The surface this nanobody covers belongs to a DUF7878 domain-containing protein from Robertmurraya. It takes in neighbouring strands, one side of a helix rich in acidic residues, and nearby loops. All the structures and effects described here come from computation, not from experiment.

The target: MNPLRLEFKLHKYISVDRKLIKQRNGKLLVDIQGDFEMYIHNKCFFKEPSLALLELGVALTKWDRVRDFTYYTIEHDEREGPLLTFNNKGEKGWRLFSIWQLFESEDSLSIEMITTEVESFLQDLDEELVNTYGFNIEGFLNRKIGFFGI

The starting nanobody: QVQLQESGGGLVQAGGSLRLSCTASGRNFNRYNMGWFRQAPGKEREFVATVTARTGATDYADSVKGRFTISRDNAKNTVYLQMNSLKPEDTAVYYCAASPLSDMRDLSNIDYWGQGTQVTVSS

Here is the predicted structure of the unmutated complex.
Amino acid sequence: MNPLRLEFKLHKYISVDRKLIKQRNGKLLVDIQGDFEMYIHNKCFFKEPSLALLELGVALTKWDRVRDFTYYTIEHDEREGPLLTFNNKGEKGWRLFSIWQLFESEDSLSIEMITTEVESFLQDLDEELVNTYGFNIEGFLNRKIGFFGI
Amino acid sequence: QVQLQESGGGLVQAGGSLRLSCTASGRNFNRYNMGWFRQAPGKEREFVATVTARTGATDYADSVKGRFTISRDNAKNTVYLQMNSLKPEDTAVYYCAASPLSDMRDLSNIDYWGQGTQVTVSS
């Protein structure tokens, strides 16, 4: 059983400018918000009712799954530290950290546990983005300079 | 996007048992935590039980703990509430609920509700 669980809910009731959506505009990184919760062994590690979920999804998509992951949100002062890290501690396993954490995590997670849950989260987020806004993360990142659909 | 349909309500004698079912239509049932709530006449809707999507962890209101059992069958997109040792105080409309967030005690987290099924426990 994977001890790591990522849960989220897009704020569908928040209006997002349709022109920005069509453009795949970078402002969407801030504008697309939702609830985010992280659990380790069924204990809430951190919980944020208004997180930039597209920004987080982009960061996780760009992570190579090998080196440390560190996420700073554009919405918060980086000098306070990272919002989320996955740190490789070698044979001890991986440690999670957040400046908003509710407790200290153990160095006990495998990369397989983390990547399995991250991929599940990204798959679910893609589906919700498509259903809500008409694009997935890859489509956002690989936006082609379209000739605007003439 | 998700529709929930309850069944299995009815009239039962105190001390008896009843099993409620809730079938979800729509995709990605495995992403939703599922729960049961109930509402007696003139009272607020109250939490009864939940089962999480990923771990199958359960949580129960104190008033039903030990008597009610929630379970889920992901292959059938169905959640169940087995109600044993029923009391007249259990009389209510029972609602199925779904949320992508596991804290279902917070009603604001609930995305989808069923239409409800009546459970009546006679003395």

Residues are numbered sequentially along each chain, not by an antibody scheme. Each candidate makes one or two swaps in the template, the best design so far, and is compared with it.

## Serine at 31

In the binder's CDR1, R31 lies against the target's F8 and D124 and forms a salt bridge with E128. Is R31S something I'd regret ordering? Probably: predicted binding gets much worse, and the candidate finds no reliable placement on the target. Serine is short and uncharged, so it likely cannot span strand and helix as arginine does.

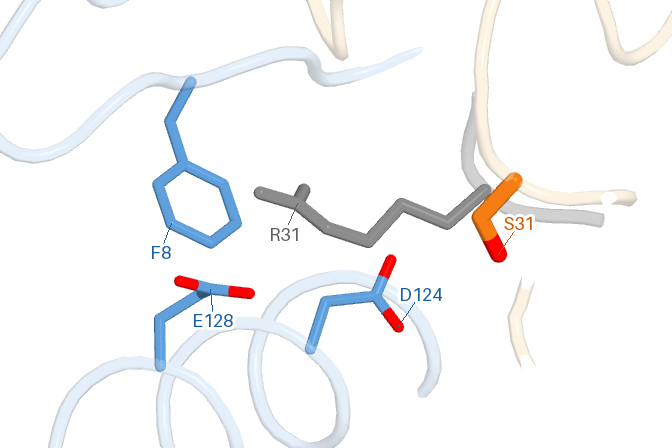
R31S beside the target's F8, D124 and E128, with the old side chain gray, the new one orange and target residues blue. Each close-up shows one of several predicted models, with close polar atoms joined by dashes; some don't hold up in repeat predictions, and the text doesn't count them.

## Methionine at 102

The binder's S102, in CDR3, hydrogen-bonds to the target's R5, E7 and Y39, and its backbone also bonds to E7. Does S102M affect binding? It seems to: modelled binding weakens sharply, with no trustworthy complex. Methionine probably puts a long, greasy chain where a small hydroxyl fits among polar partners.

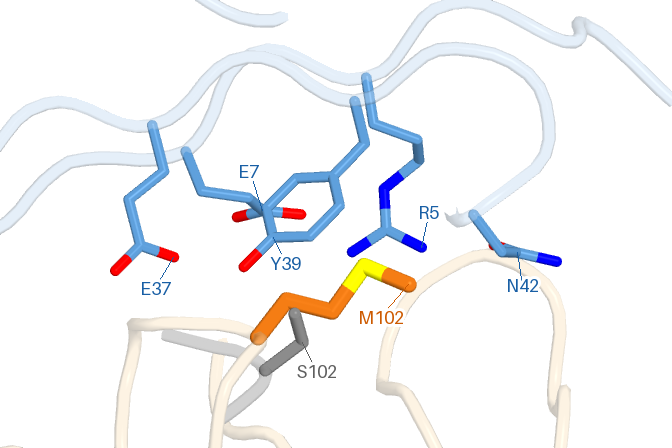
S102M near the target's R5, E7 and Y39.

## Phenylalanine at 102

S102F replaces the same serine, with its bonds to the target's R5, E7 and Y39. Does this candidate bind more tightly than the template? No, it is predicted to be far weaker, and its position is uncertain. A ring might in principle stack on Y39, but this one lacks a hydroxyl and probably crowds the site.

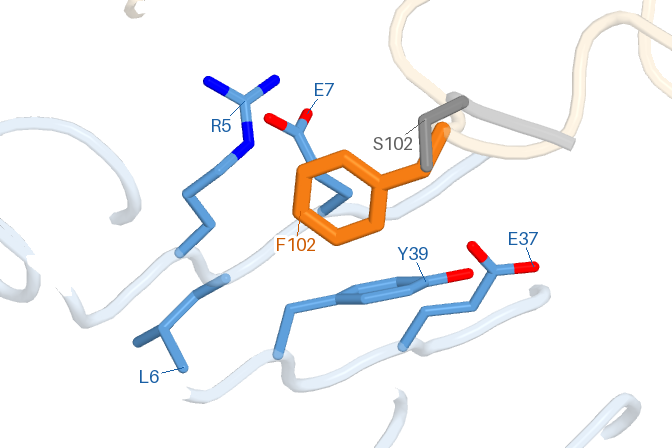
S102F with the target's R5, E7, E37 and Y39.

## Glycine at 101

Next door in CDR3, L101 rests across the target's E7, F8, K9 and D35. Would I regret ordering L101G? Very likely: computed binding falls steeply, and no convincing arrangement emerges. Even charged residues offer carbon stems for a leucine to lie on. Glycine gives up that packing and may also loosen the loop that carries S102.

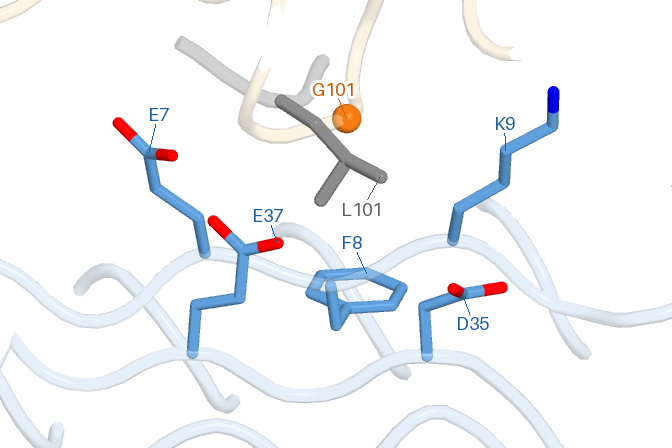
L101G, laid onto the template's pose, over the target's E7, F8, K9 and D35.

## Proline at 31

R31P again replaces the arginine that reaches the target's F8, D124 and E128. Does it change binding? Apparently so: the prediction is much poorer, with no dependable binding position. Proline may bend CDR1, but since serine fares badly too, the simpler inference is that arginine's reach and charge are missed.

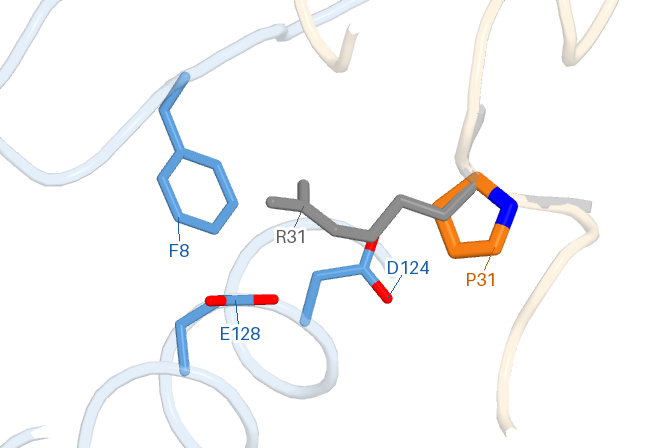
R31P, laid onto the template's pose, near the target's F8, D124 and E128.

## Lysine at 109

The binder's N109, in CDR3, only grazes the target's K9. Does N109K bind more tightly than the template? No, binding is expected to be far weaker, and the nanobody has no clear place to sit. So light a contact hardly explains the loss. The new positive charge may repel K9, or compete with it for the binder's D111.

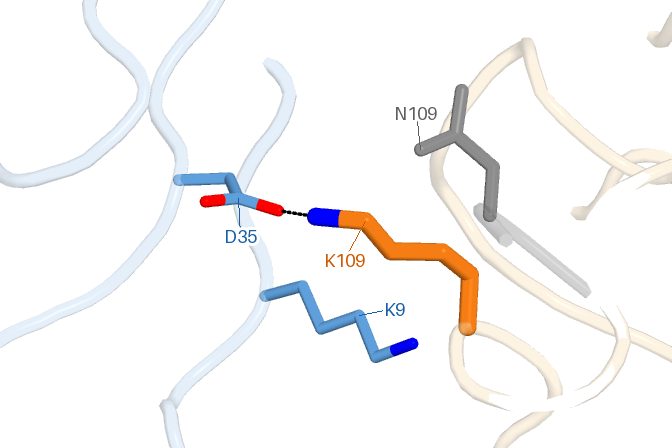
N109K near the target's K9 and D35.

## Tryptophan at 101

L101W puts a double ring in place of the leucine lying on the target's E7, F8, K9 and D35. Would this be an order to regret? Probably: predicted binding drops a long way, leaving no credible complex. Together with the glycine result, this suggests a spot that needs filling but has limited room.

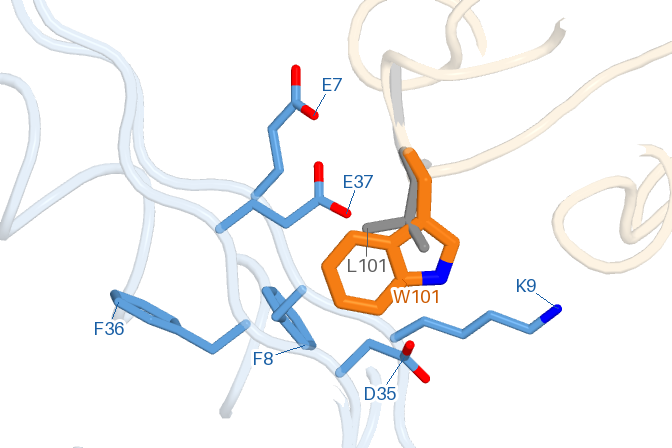
L101W, laid onto the template's pose, against the target's E7, F8, K9 and D35.

## Valine at 55

In CDR2, the binder's T55 leans on M1, the first residue of the target. Does T55V affect binding? It seems to: modelled binding improves greatly, and this candidate becomes the template.

V55 still meets M1. Elsewhere, the binder's N33 gains a hydrogen bond to the target's E7, T52 settles against R5, and L101 extends its packing to E37. Valine is threonine's shape with a methyl in place of the hydroxyl, so it plausibly suits the nonpolar methionine better and helps the neighbouring loops seat.

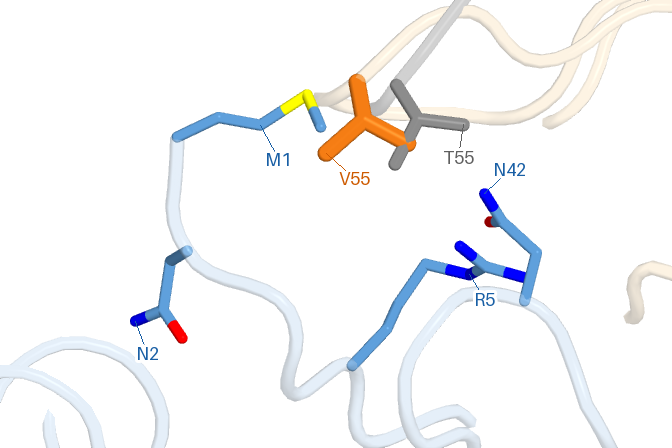
T55V beside the target's M1, N2 and R5.

## Tyrosine at 57

Also in CDR2, A57 just brushes the target's N42. Does A57Y bind more tightly than the new template? No, it is predicted to bind much more weakly. The tyrosine does lie against N42, but the binder's T52 loses its contact with the target's R5. The ring may nudge CDR2 out of place in this setting, although the contacts say little about why the cost is so large.

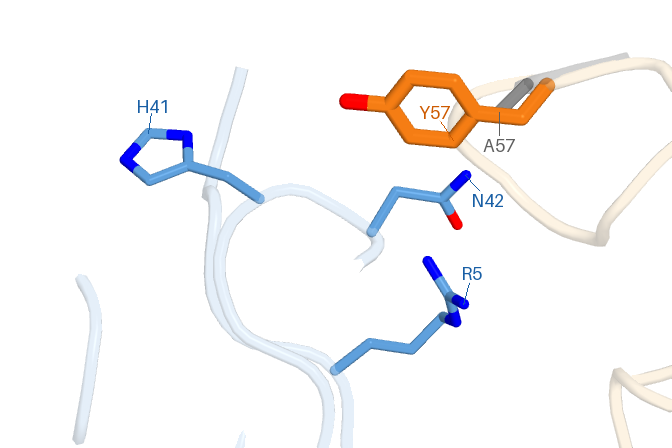
A57Y near the target's R5, H41 and N42.

## Histidine at 33, tyrosine at 57

The binder's N33, in CDR1, hydrogen-bonds to the target's E7, while A57 skims N42. Is N33H/A57Y something I'd regret ordering? No, computed binding improves, and both swaps join V55 in the template.

H33 keeps the bond to E7 and also packs against it, and Y57 rests on N42. The binder's S102 trades packing on Y39 for a hydrogen bond, while T52 loses contact with R5 and R54 loses its salt bridge to D124. Since A57Y alone does badly, histidine makes the difference when tyrosine is present, perhaps by bracing E7 with its ring. N33H is not tested by itself.

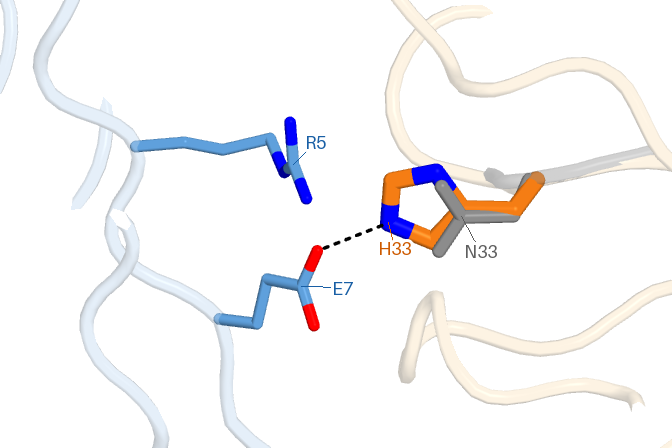
N33H with the target's R5 and E7.

## Tryptophan at 102

In this template, S102 hydrogen-bonds to the target's R5, E7 and Y39. Does S102W alter binding? It appears to: predicted binding is far weaker, and no placement can be trusted. As with methionine and phenylalanine, the likely trouble is extra bulk combined with the loss of serine's hydroxyl.

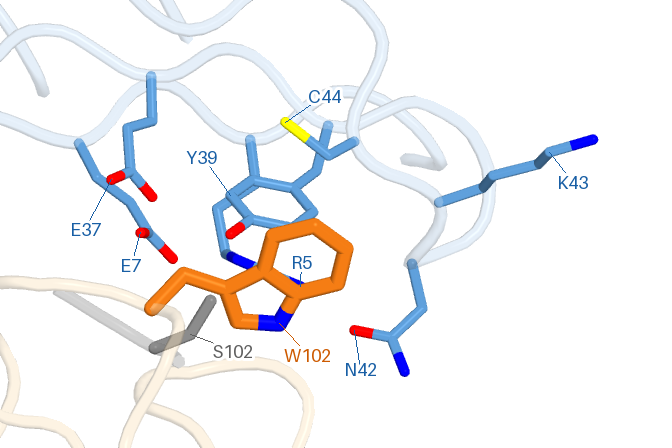
S102W, laid onto the template's pose, among the target's R5, E7, E37 and Y39.

## Aspartate at 102, alanine at 111

S102D/D111A changes two CDR3 residues: the serine bonded to the target's R5, E7 and Y39, and the aspartate that forms a salt bridge with K9. Does the pair bind more tightly than the template? No, modelled binding is much worse, without a settled complex. Aspartate at 102 may be repelled by the target's E7 and E37, and alanine cannot pair with K9. Either swap, or both, could be responsible.

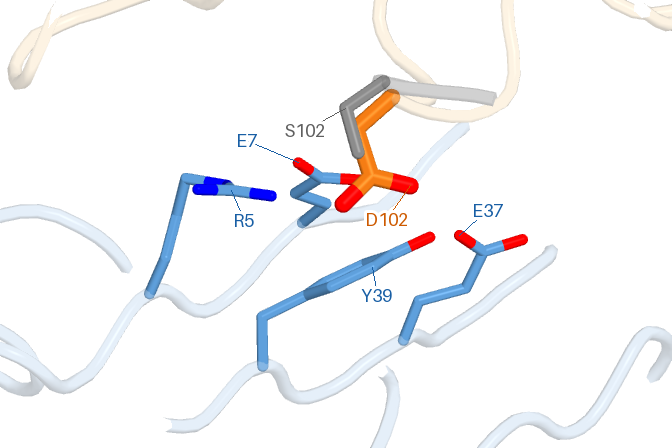
S102D, laid onto the template's pose, near the target's R5, E7, E37 and Y39.

## Valine at 57

The template's Y57 lies against the target's N42. Would I regret ordering Y57V? Probably: binding is expected to fall considerably. Valine makes only glancing contact with N42, presumably because it lacks the reach. Yet tyrosine is itself costly before H33 arrives, so the preference here seems to depend on the rest of the binder.

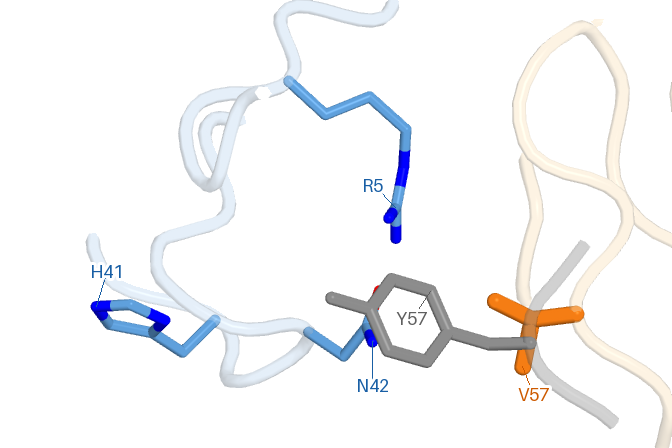
Y57V near the target's R5, H41 and N42.

## Threonine at 28, isoleucine at 108

In CDR1, N28 hydrogen-bonds to D124 and E127 on the target's helix, while S108 in CDR3 is at the fringe of K9. Does N28T/S108I affect binding? It seems to: the prediction worsens markedly.

T28 loses those bonds and merely grazes E127, and I108 stays marginal to K9. The binder's R31 also loses a hydrogen bond to the backbone of the target's F8. The contacts point toward a loosened CDR1, but neither swap is tested alone.

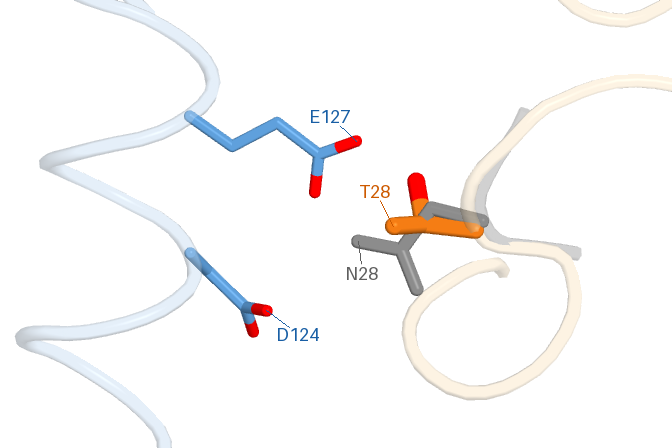
N28T beside the target's D124 and E127.

## Alanine at 102

S102A removes only the hydroxyl from the serine that bonds to the target's R5, E7 and Y39. Does this candidate bind more tightly than the template? No, its computed binding is far weaker.

A102 keeps the backbone bond to E7 and packs against Y39, and the binder's H33 and R54 now touch R5, but the side-chain hydrogen bonds are gone. Alanine adds no bulk, so this is the clearest sign that the hydroxyl itself matters.

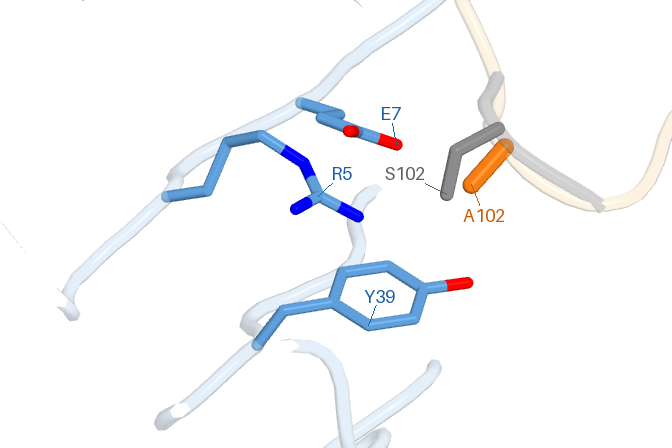
S102A with the target's R5, E7 and Y39.

## Lysine at 54

The template's R54, in CDR2, forms a salt bridge with E117 on the target's helix. Is R54K an order I'd regret? No, predicted binding improves, and the swap enters the template. K54 keeps the salt bridge, packs against E117 and adds a hydrogen bond to the target's S120. Lysine's compact tip probably fits between these residues better than arginine's broad one while supplying the same charge.

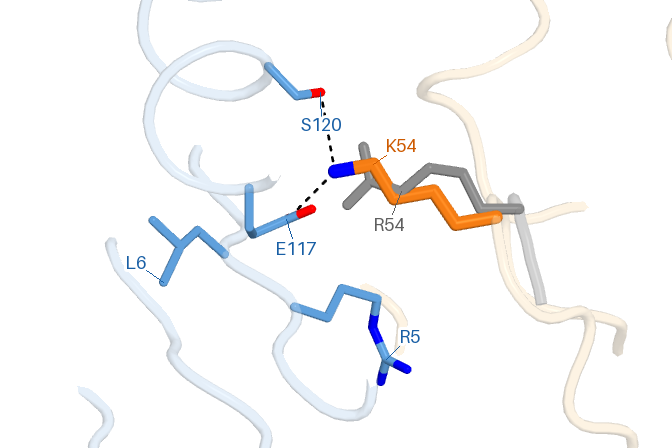
R54K next to the target's E117 and S120.

## Methionine at 53, phenylalanine at 57

In CDR2, A53 lightly touches the target's R5, and Y57 rests on N42. Does A53M/Y57F affect binding? It seems to: modelled binding weakens a great deal.

M53 finds no consistent partner, while F57 still meets N42. The binder's R27 gains a salt bridge to E128 and S102 packs against Y39, but N28 loses its bonds to D124 and E127, and K54 its packing on E117. The hold on the helix appears to shift. Whether methionine's bulk or the missing tyrosine hydroxyl is responsible remains open.

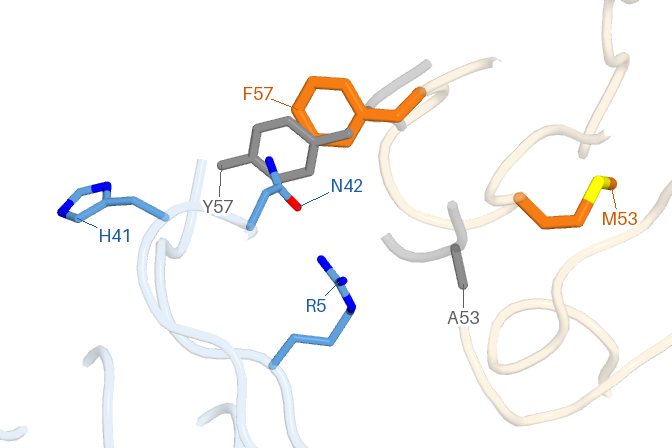
Y57F and A53M near the target's R5, H41 and N42.

## What the target wants

The best design carries N33H/R54K/T55V/A57Y. It is predicted to bind far better than the starting nanobody, with a confidently modelled interface.

Its sequence: QVQLQESGGGLVQAGGSLRLSCTASGRNFNRYHMGWFRQAPGKEREFVATVTAKVGYTDYADSVKGRFTISRDNAKNTVYLQMNSLKPEDTAVYYCAASPLSDMRDLSNIDYWGQGTQVTVSS

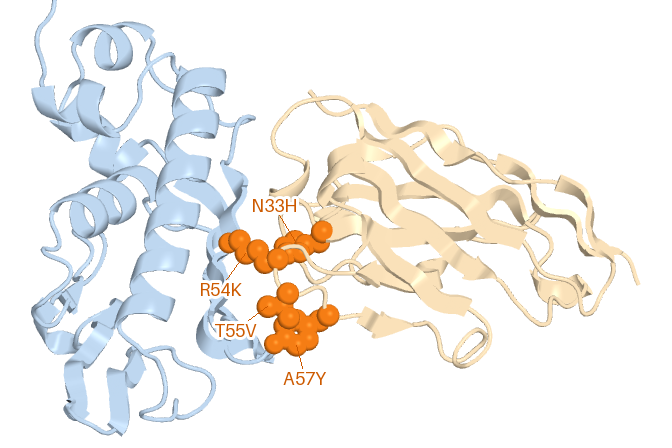
The final complex, with the target pale blue, the binder pale orange and side chains that differ from the start as orange spheres.

On the target's strands, the predictions favor a close fit. Binder position 102 wants serine's small hydroxyl among R5, E7 and Y39, and 101 wants a medium-sized nonpolar side chain like leucine. H33 bonds to and packs against E7, while P100 and the acidic D111 meet K9.

Along the acidic helix, they favor positive charges and hydrogen-bond donors: R31 reaching F8, D124 and E128, N28 bonding to D124 and E127, R27 pairing with E127, and K54 meeting E117 and S120. At the target's loops, they favor nonpolar V55 against M1, and Y57 against N42 provided H33 accompanies it.

They argue against replacing R31 or S102, making 101 tiny or very bulky, putting lysine at 109 near the target's K9, and trimming 57 to valine once H33 is in place.